# Editing an antibody Fv against the nicking enzyme V.NmeAIP

The target was the type II nicking enzyme V.NmeAIP from Neisseria meningitidis serogroup A / serotype 4A.

Target sequence: MTDIFTTSKRSFVMLKIHSKETKPEVLVRKFLFFQGFRYRKNDKRYVGKPDIVLSKYKTVVFIHGCFWYGHSCNKGHIPKSNTDFWLEKITKNCERDIKNETELEKIGFKVIVVWECELKNKAICRERLNRLVREIKDAV

Starting Fv, numbered sequentially along each chain: VH: QVQLVQSGAEVKKPGASVKVSCKAFGYSFTNYQIHWVRQAPGQGLEWVGWINPSSGDTNYAQKFQGRVTMTRDTSISTAYMELSRLRSDDTAVYYCARLNNYFGNLDIWGQGTMVTVSS VL: DIQMTQSPSSVSASVGDRVTIACRASESVIFALNWYQQRPGKAPQLLIYASNRLQSGVPSRFSGSGSGTDFTLTINSLQPEDFATYYCQQYVHGVLTFGGGTKLEIK

Structure prediction before any mutation:
Amino acid sequence: MTDIFTTSKRSFVMLKIHSKETKPEVLVRKFLFFQGFRYRKNDKRYVGKPDIVLSKYKTVVFIHGCFWYGHSCNKGHIPKSNTDFWLEKITKNCERDIKNETELEKIGFKVIVVWECELKNKAICRERLNRLVREIKDAV
Amino acid sequence: QVQLVQSGAEVKKPGASVKVSCKAFGYSFTNYQIHWVRQAPGQGLEWVGWINPSSGDTNYAQKFQGRVTMTRDTSISTAYMELSRLRSDDTAVYYCARLNNYFGNLDIWGQGTMVTVSS
Amino acid sequence: DIQMTQSPSSVSASVGDRVTIACRASESVIFALNWYQQRPGKAPQLLIYASNRLQSGVPSRFSGSGSGTDFTLTINSLQPEDFATYYCQQYVHGVLTFGGGTKLEIK
């Protein structure tokens, strides 16, 4: 596995990008920009309005909050109060995302999802972002 | 079509090891955990553990700690489960299954691999 | 450890009957409860997810309900292909747990 973070200089830049106040989608976008990728953001020409579209690689990236999308990491736990309401909301989000992913794949896009839980810890985040670069560059 | 295809049936003697493969087709292999579930003849489903193909991280059911090793080869989209020090009560059909990213369900199952452990 | 208890362990029924299968969790379910169907000699197949949502391709005669510790799977107007074993399942804290199964047999 190639580590794209090499020296203390790169580690310092990564620390500045990764901040508790930075929204997950902004963090990922800044990282990809630093890595030299060109992309469009929030492109509503494509179903699901992907957070990142990398035309050169025929790839879209969605950044999902684990709660709102019922992620299996268990951070999407259904609150005990008003359970029917939250389950319905989360289920609709998931079903819409599955449909959008399928439609994007049908028109030749590679679809990558980055989960919020993968970006919380510096070590986990570094590993996820390294993997993201590989996923973007890999042929489908 | 999305599918998981497993290696063929195995016959082993007690004390040996078995390694079952599970090849993924039609989806991005590294985006989903692979779970292993076994079923002894006439019995229910028993969870063995999972592997995250991206990171290589694993989690094993306590019963199998120390005897099971799960690995993967992302270049050929294949997961493996190796069970060592086999006993006759390890005789079962072993399934691989994909964990959906939503709601913690196993949405795609392999066809199963019969492992028979006998003297 | 979370335990999932299914009842009954087996049930005999006729084509056209309505059958209800129960699943009880040892602790309140704080995520999703899922159901699987396993026909003889086949791999299990996902039937219901998130307690009450039908997987694609599953006939509308199947339904799920429940919350907290008590969940049910209902089959209305039983068909010959529904004679199978049914499992409930939960995935929480990195551990996947199945119920013991309910075998549905032709009377």

All structures and binding outcomes here were computed predictions, not measurements.

## Step 1. Heavy-chain S54→E / light-chain F31→S

With heavy-chain S54→E / light-chain F31→S, predicted binding deteriorated versus the starting design, which remained the parent sequence. The edits put a negative charge in CDR-H2 and removed an aromatic ring from CDR-L1. Neither design was placed reliably on the target, so contacts could not explain the loss.

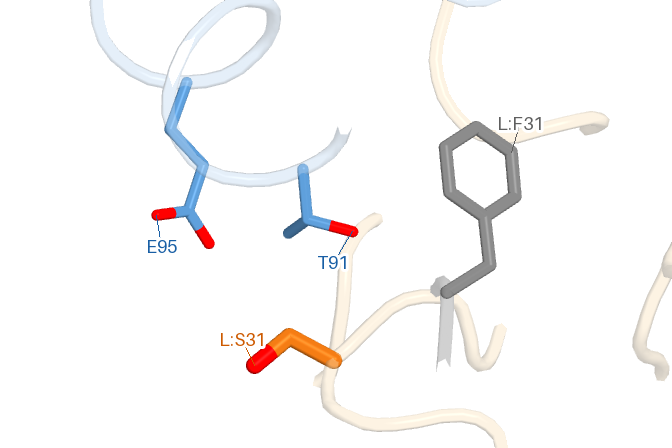
Light-chain F31→S near target T91 and E95, with the old binder overlaid on the new pose, the old side chain gray, the new one orange and target residues blue. Throughout, dashed lines are the polar contacts of just the one model drawn; the text counts only contacts that most of the models share.

## Step 2. Light-chain V29→I

Light-chain V29→I had no appreciable effect on predicted binding and was not kept. This CDR-L1 side chain gained one carbon while staying branched and hydrophobic, and the pose remained uncertain.

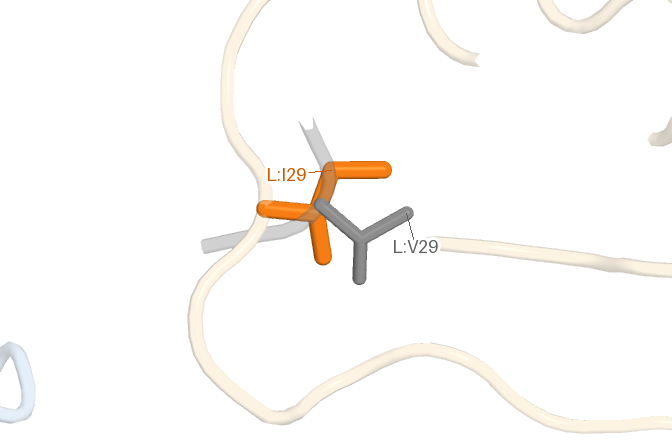
Light-chain V29→I, with no target residue close enough to draw.

## Step 3. Heavy-chain Y32→L / G104→H / light-chain F31→H

Versus the parent sequence, the heavy-chain Y32→L / G104→H / light-chain F31→H variant was predicted to be about as good a binder. Changing side-chain size and polarity across three loops produced no dependable pose, and the edits were dropped.

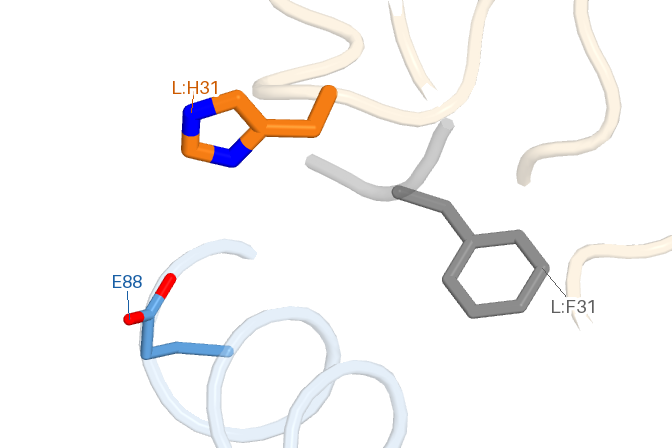
Light-chain F31→H near target E88, with the old binder overlaid on the new pose.

## Step 4. Heavy-chain S54→E / Y102→S / light-chain V92→H

Grafting heavy-chain S54→E / Y102→S / light-chain V92→H onto the parent sequence loosened its predicted grip, and all three were discarded. Heavy-chain E54 had now appeared in two weaker variants, but never alone. With the pose unresolved, losing the large CDR-H3 tyrosine was an equally plausible cause.

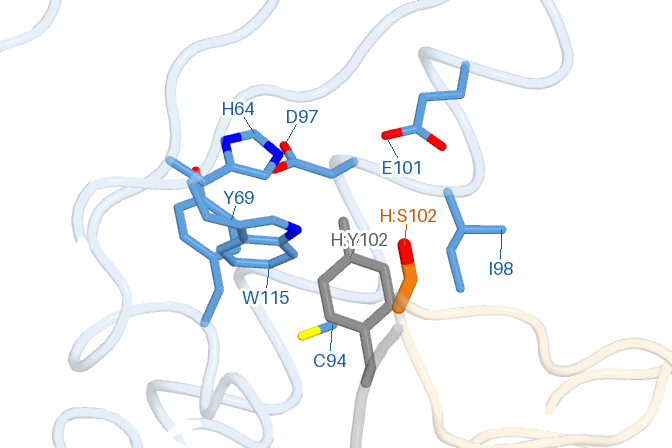
Heavy-chain Y102→S among target H64, Y69, E101 and W115.

## Step 5. Heavy-chain Y102→L / F103→L

With heavy-chain Y102→L / F103→L, modelled binding deteriorated, so the parent sequence stood. Two neighboring CDR-H3 rings became smaller aliphatic groups, but no trustworthy pose showed why that mattered.

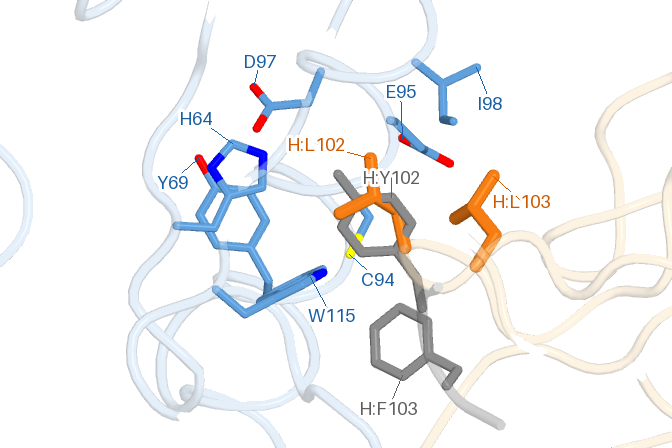
Heavy-chain Y102→L / F103→L near target Y69, C94, I98 and W115.

## Step 6. Heavy-chain F103→L / light-chain I30→L

Heavy-chain F103→L / light-chain I30→L weakened predicted binding and was set aside. Both edits changed shape while preserving hydrophobicity. The antibody's placement was still uncertain, and neither edit could be blamed individually.

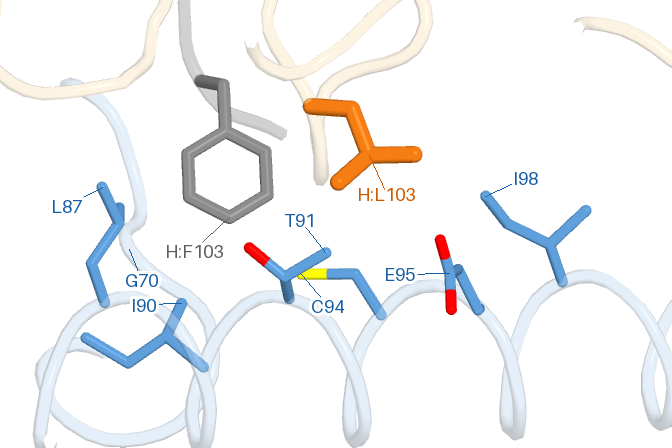
Heavy-chain F103→L near target T91, C94, E95 and I98.

## Step 7. Light-chain F31→Y

The light-chain F31→Y variant was expected to bind about as well as the parent sequence. Adding a hydroxyl to the ring did not settle the pose, and phenylalanine stayed.

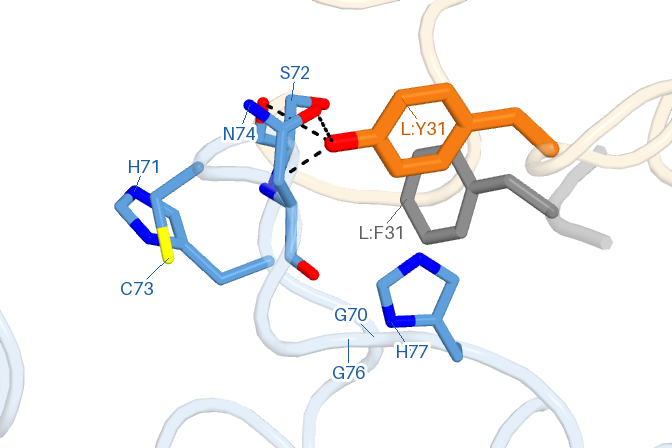
Light-chain F31→Y beside target G70, H71 and S72.

## Step 8. Heavy-chain S28→T / Y102→K / light-chain V92→K

Grafting heavy-chain S28→T / Y102→K / light-chain V92→K onto the parent sequence improved its predicted grip. This variant became the parent sequence and was the first with a well-defined pose.

Heavy-chain K102 lay against target C94, D97, I98 and W115 and formed a salt bridge with target E101. Lysine seemed to suit this site because its hydrocarbon stem can cover nonpolar surface while its charged tip reaches an acid.

In CDR-H1, heavy-chain T28 hydrogen-bonded to target E105 through both backbone and side chain. It also bonded to the backbone of target V111 and rested against that residue and K110. Light-chain K92 made no consistent contact. The heavy-chain edits were therefore the likelier contributors, although none was isolated.

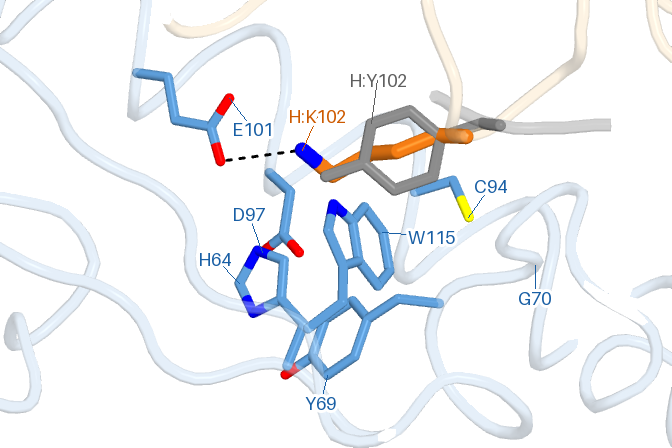
Heavy-chain Y102→K among target C94, D97, E101 and W115.

## Step 9. Heavy-chain F103→L / G104→Q

With heavy-chain F103→L / G104→Q, computed binding improved over the parent sequence, and both edits were carried forward. Heavy-chain F103 had touched target T91, C94, E95 and I98, whereas leucine kept only C94 and I98. The glycine had lacked a stable partner, but glutamine reached the backbone of target loop residue G70 with a hydrogen bond.

Heavy-chain K102 gained a hydrogen bond to target H64 and a salt bridge to D97, while light-chain F31 and Y91 lost contact with target G70 and S72, respectively. The same leucine had appeared in two weaker variants, so the gain may have depended on the glutamine or the neighboring lysine.

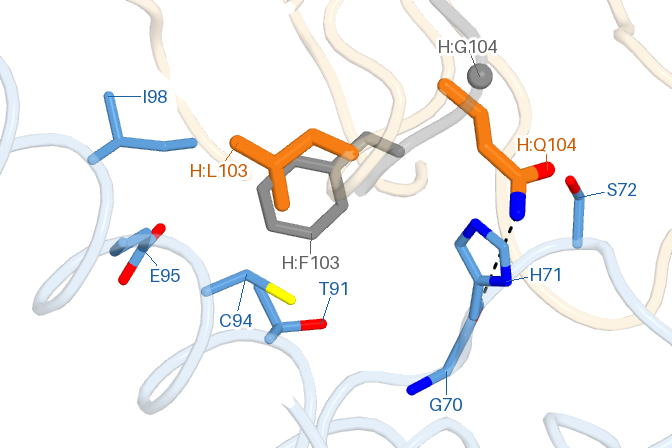
Heavy-chain F103→L / G104→Q near target G70, C94 and I98.

## Step 10. Heavy-chain N101→K

Heavy-chain N101→K left predicted binding essentially unchanged and was not kept. The asparagine had no persistent contact in the parent sequence, while lysine reached target strand residues V113 and W115. However, the salt bridges from heavy-chain K102 to target E101 and from light-chain R53 to target E88 disappeared. The gains and losses plausibly cancelled.

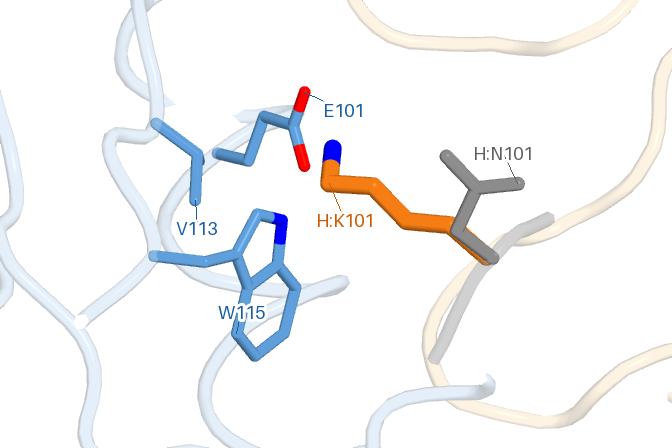
Heavy-chain N101→K near target E101, V113 and W115.

## Step 11. Heavy-chain N100→E

Versus the parent sequence, the heavy-chain N100→E variant was predicted to be the stronger binder, and it was adopted. Both side chains leaned on target I98, and the new charge found no target partner, so direct contacts did not explain the gain. Heavy-chain K102 settled against target H64 and lost its salt bridge to D97, hinting at an indirect adjustment of CDR-H3.

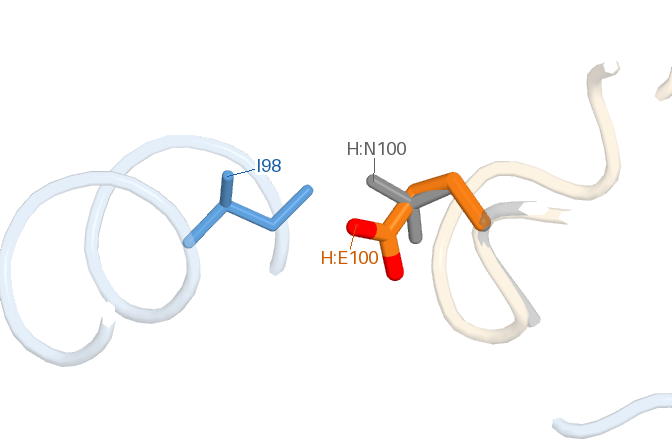
Heavy-chain N100→E beside target I98.

## Step 12. Heavy-chain Y27→K / K102→A

Grafting heavy-chain Y27→K / K102→A onto the parent sequence greatly loosened its modelled grip, and the pair was rejected. Alanine retained only target C94, giving up the E101 salt bridge, the H64 hydrogen bond and packing against H64, Y69, D97, I98 and W115.

Heavy-chain Y27 had only grazed target E105, whereas K27 lay against target G108, F109 and K110. Its neighbor, heavy-chain T28, shifted from target K110 and V111 toward E101. Emptying the lysine's site was probably the main cost, but the disturbance in CDR-H1 could also have contributed.

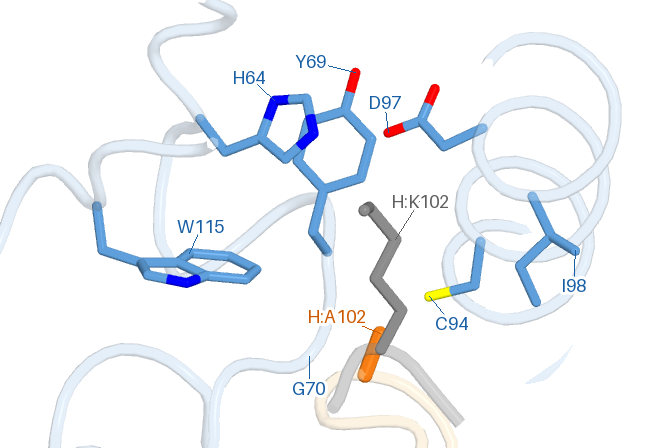
Heavy-chain K102→A among target H64, Y69, C94 and W115.

## Step 13. Light-chain Y49→R

With light-chain Y49→R, predicted binding deteriorated sharply, and the parent sequence was retained. This framework tyrosine had both hydrogen-bonded to target E95 and pressed against it. Arginine made a salt bridge instead, while light-chain I30 lost target I78 and heavy-chain T28 lost part of its hold on target E105 and V111. Charge pairing apparently could not replace the ring's fit, which may have helped position the whole Fv.

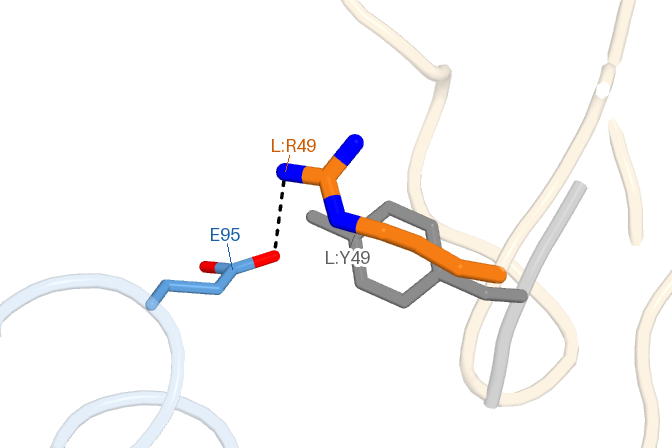
Light-chain Y49→R beside target E95.

## Step 14. Heavy-chain N52→D / P53→A / light-chain F31→G

Heavy-chain N52→D / P53→A / light-chain F31→G improved predicted binding, and all three entered the parent sequence. Neither CDR-H2 position had a lasting target contact before or after. Light-chain F31 had rested on target I78, L87 and I90, while glycine merely brushed I78 and L87. These contacts did not account for the improvement. Removing a proline and introducing a glycine might have let the loops relax, but no edit could be credited separately.

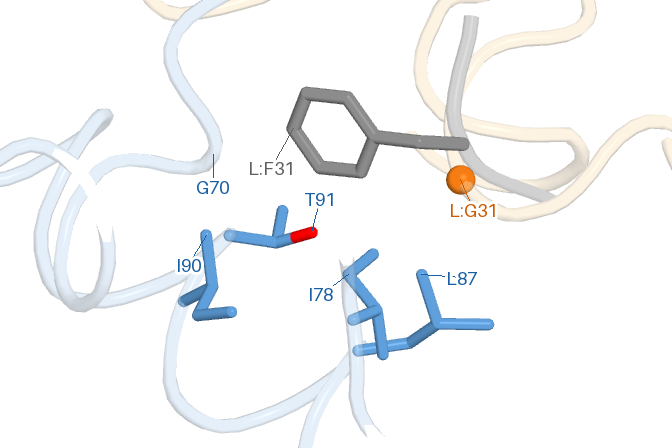
Light-chain F31→G near target I78, L87 and I90.

## Step 15. Light-chain A50→L

Versus the parent sequence, the light-chain A50→L variant was predicted to be the weaker binder and was dropped. In CDR-L2, alanine had scarcely reached target T91, while leucine packed against it. Meanwhile, heavy-chain K102 lost target Y69 and heavy-chain L103 lost target C94. The added bulk may have nudged CDR-H3 out of its seat.

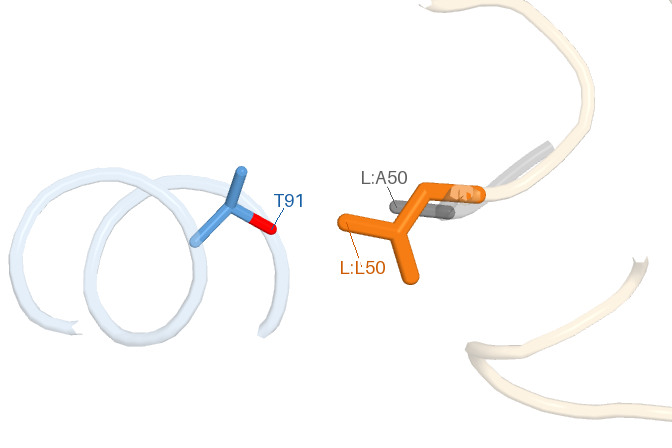
Light-chain A50→L beside target T91.

## The best design and what the predictions favored

The best design came from step 14 and was predicted to bind far better than the start, with a confidently modelled interface. It carried heavy-chain S28→T / N52→D / P53→A / N100→E / Y102→K / F103→L / G104→Q and light-chain F31→G / V92→K.

Final sequence: VH: QVQLVQSGAEVKKPGASVKVSCKAFGYTFTNYQIHWVRQAPGQGLEWVGWIDASSGDTNYAQKFQGRVTMTRDTSISTAYMELSRLRSDDTAVYYCARLENKLQNLDIWGQGTMVTVSS VL: DIQMTQSPSSVSASVGDRVTIACRASESVIGALNWYQQRPGKAPQLLIYASNRLQSGVPSRFSGSGSGTDFTLTINSLQPEDFATYYCQQYKHGVLTFGGGTKLEIK

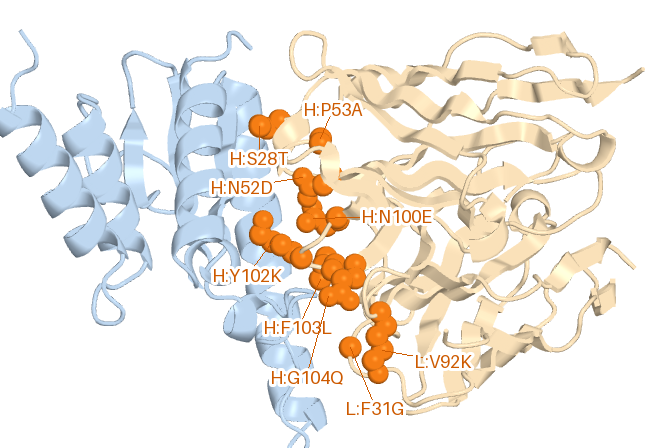
The final complex, with the target pale blue, the binder pale orange and side chains that differ from the start as orange spheres.

The predictions favored a long, positively charged side chain at heavy-chain 102, able to lie along target Y69, I98 and W115 and pair with E101. Around it, they favored heavy-chain E100 and hydrophobic L103 against target I98, with the amide residues N101 and Q104 hydrogen-bonding to target H71 and G70, respectively.

Small polar residues held another patch: heavy-chain T28 and N31 bonded to the target strand backbone at V111 and V113, and heavy-chain S54 to target R131 and E135. Light-chain Y49 supplied a ring and hydroxyl at target E95, light-chain R53 supplied the countercharge, and light-chain I30 covered target I78.

The predictions argued against arginine at light-chain 49 and leucine's bulk at light-chain 50. Less certainly, because these edits never came alone, they disfavored a short or purely aliphatic residue at heavy-chain 102 and glutamate at heavy-chain 54.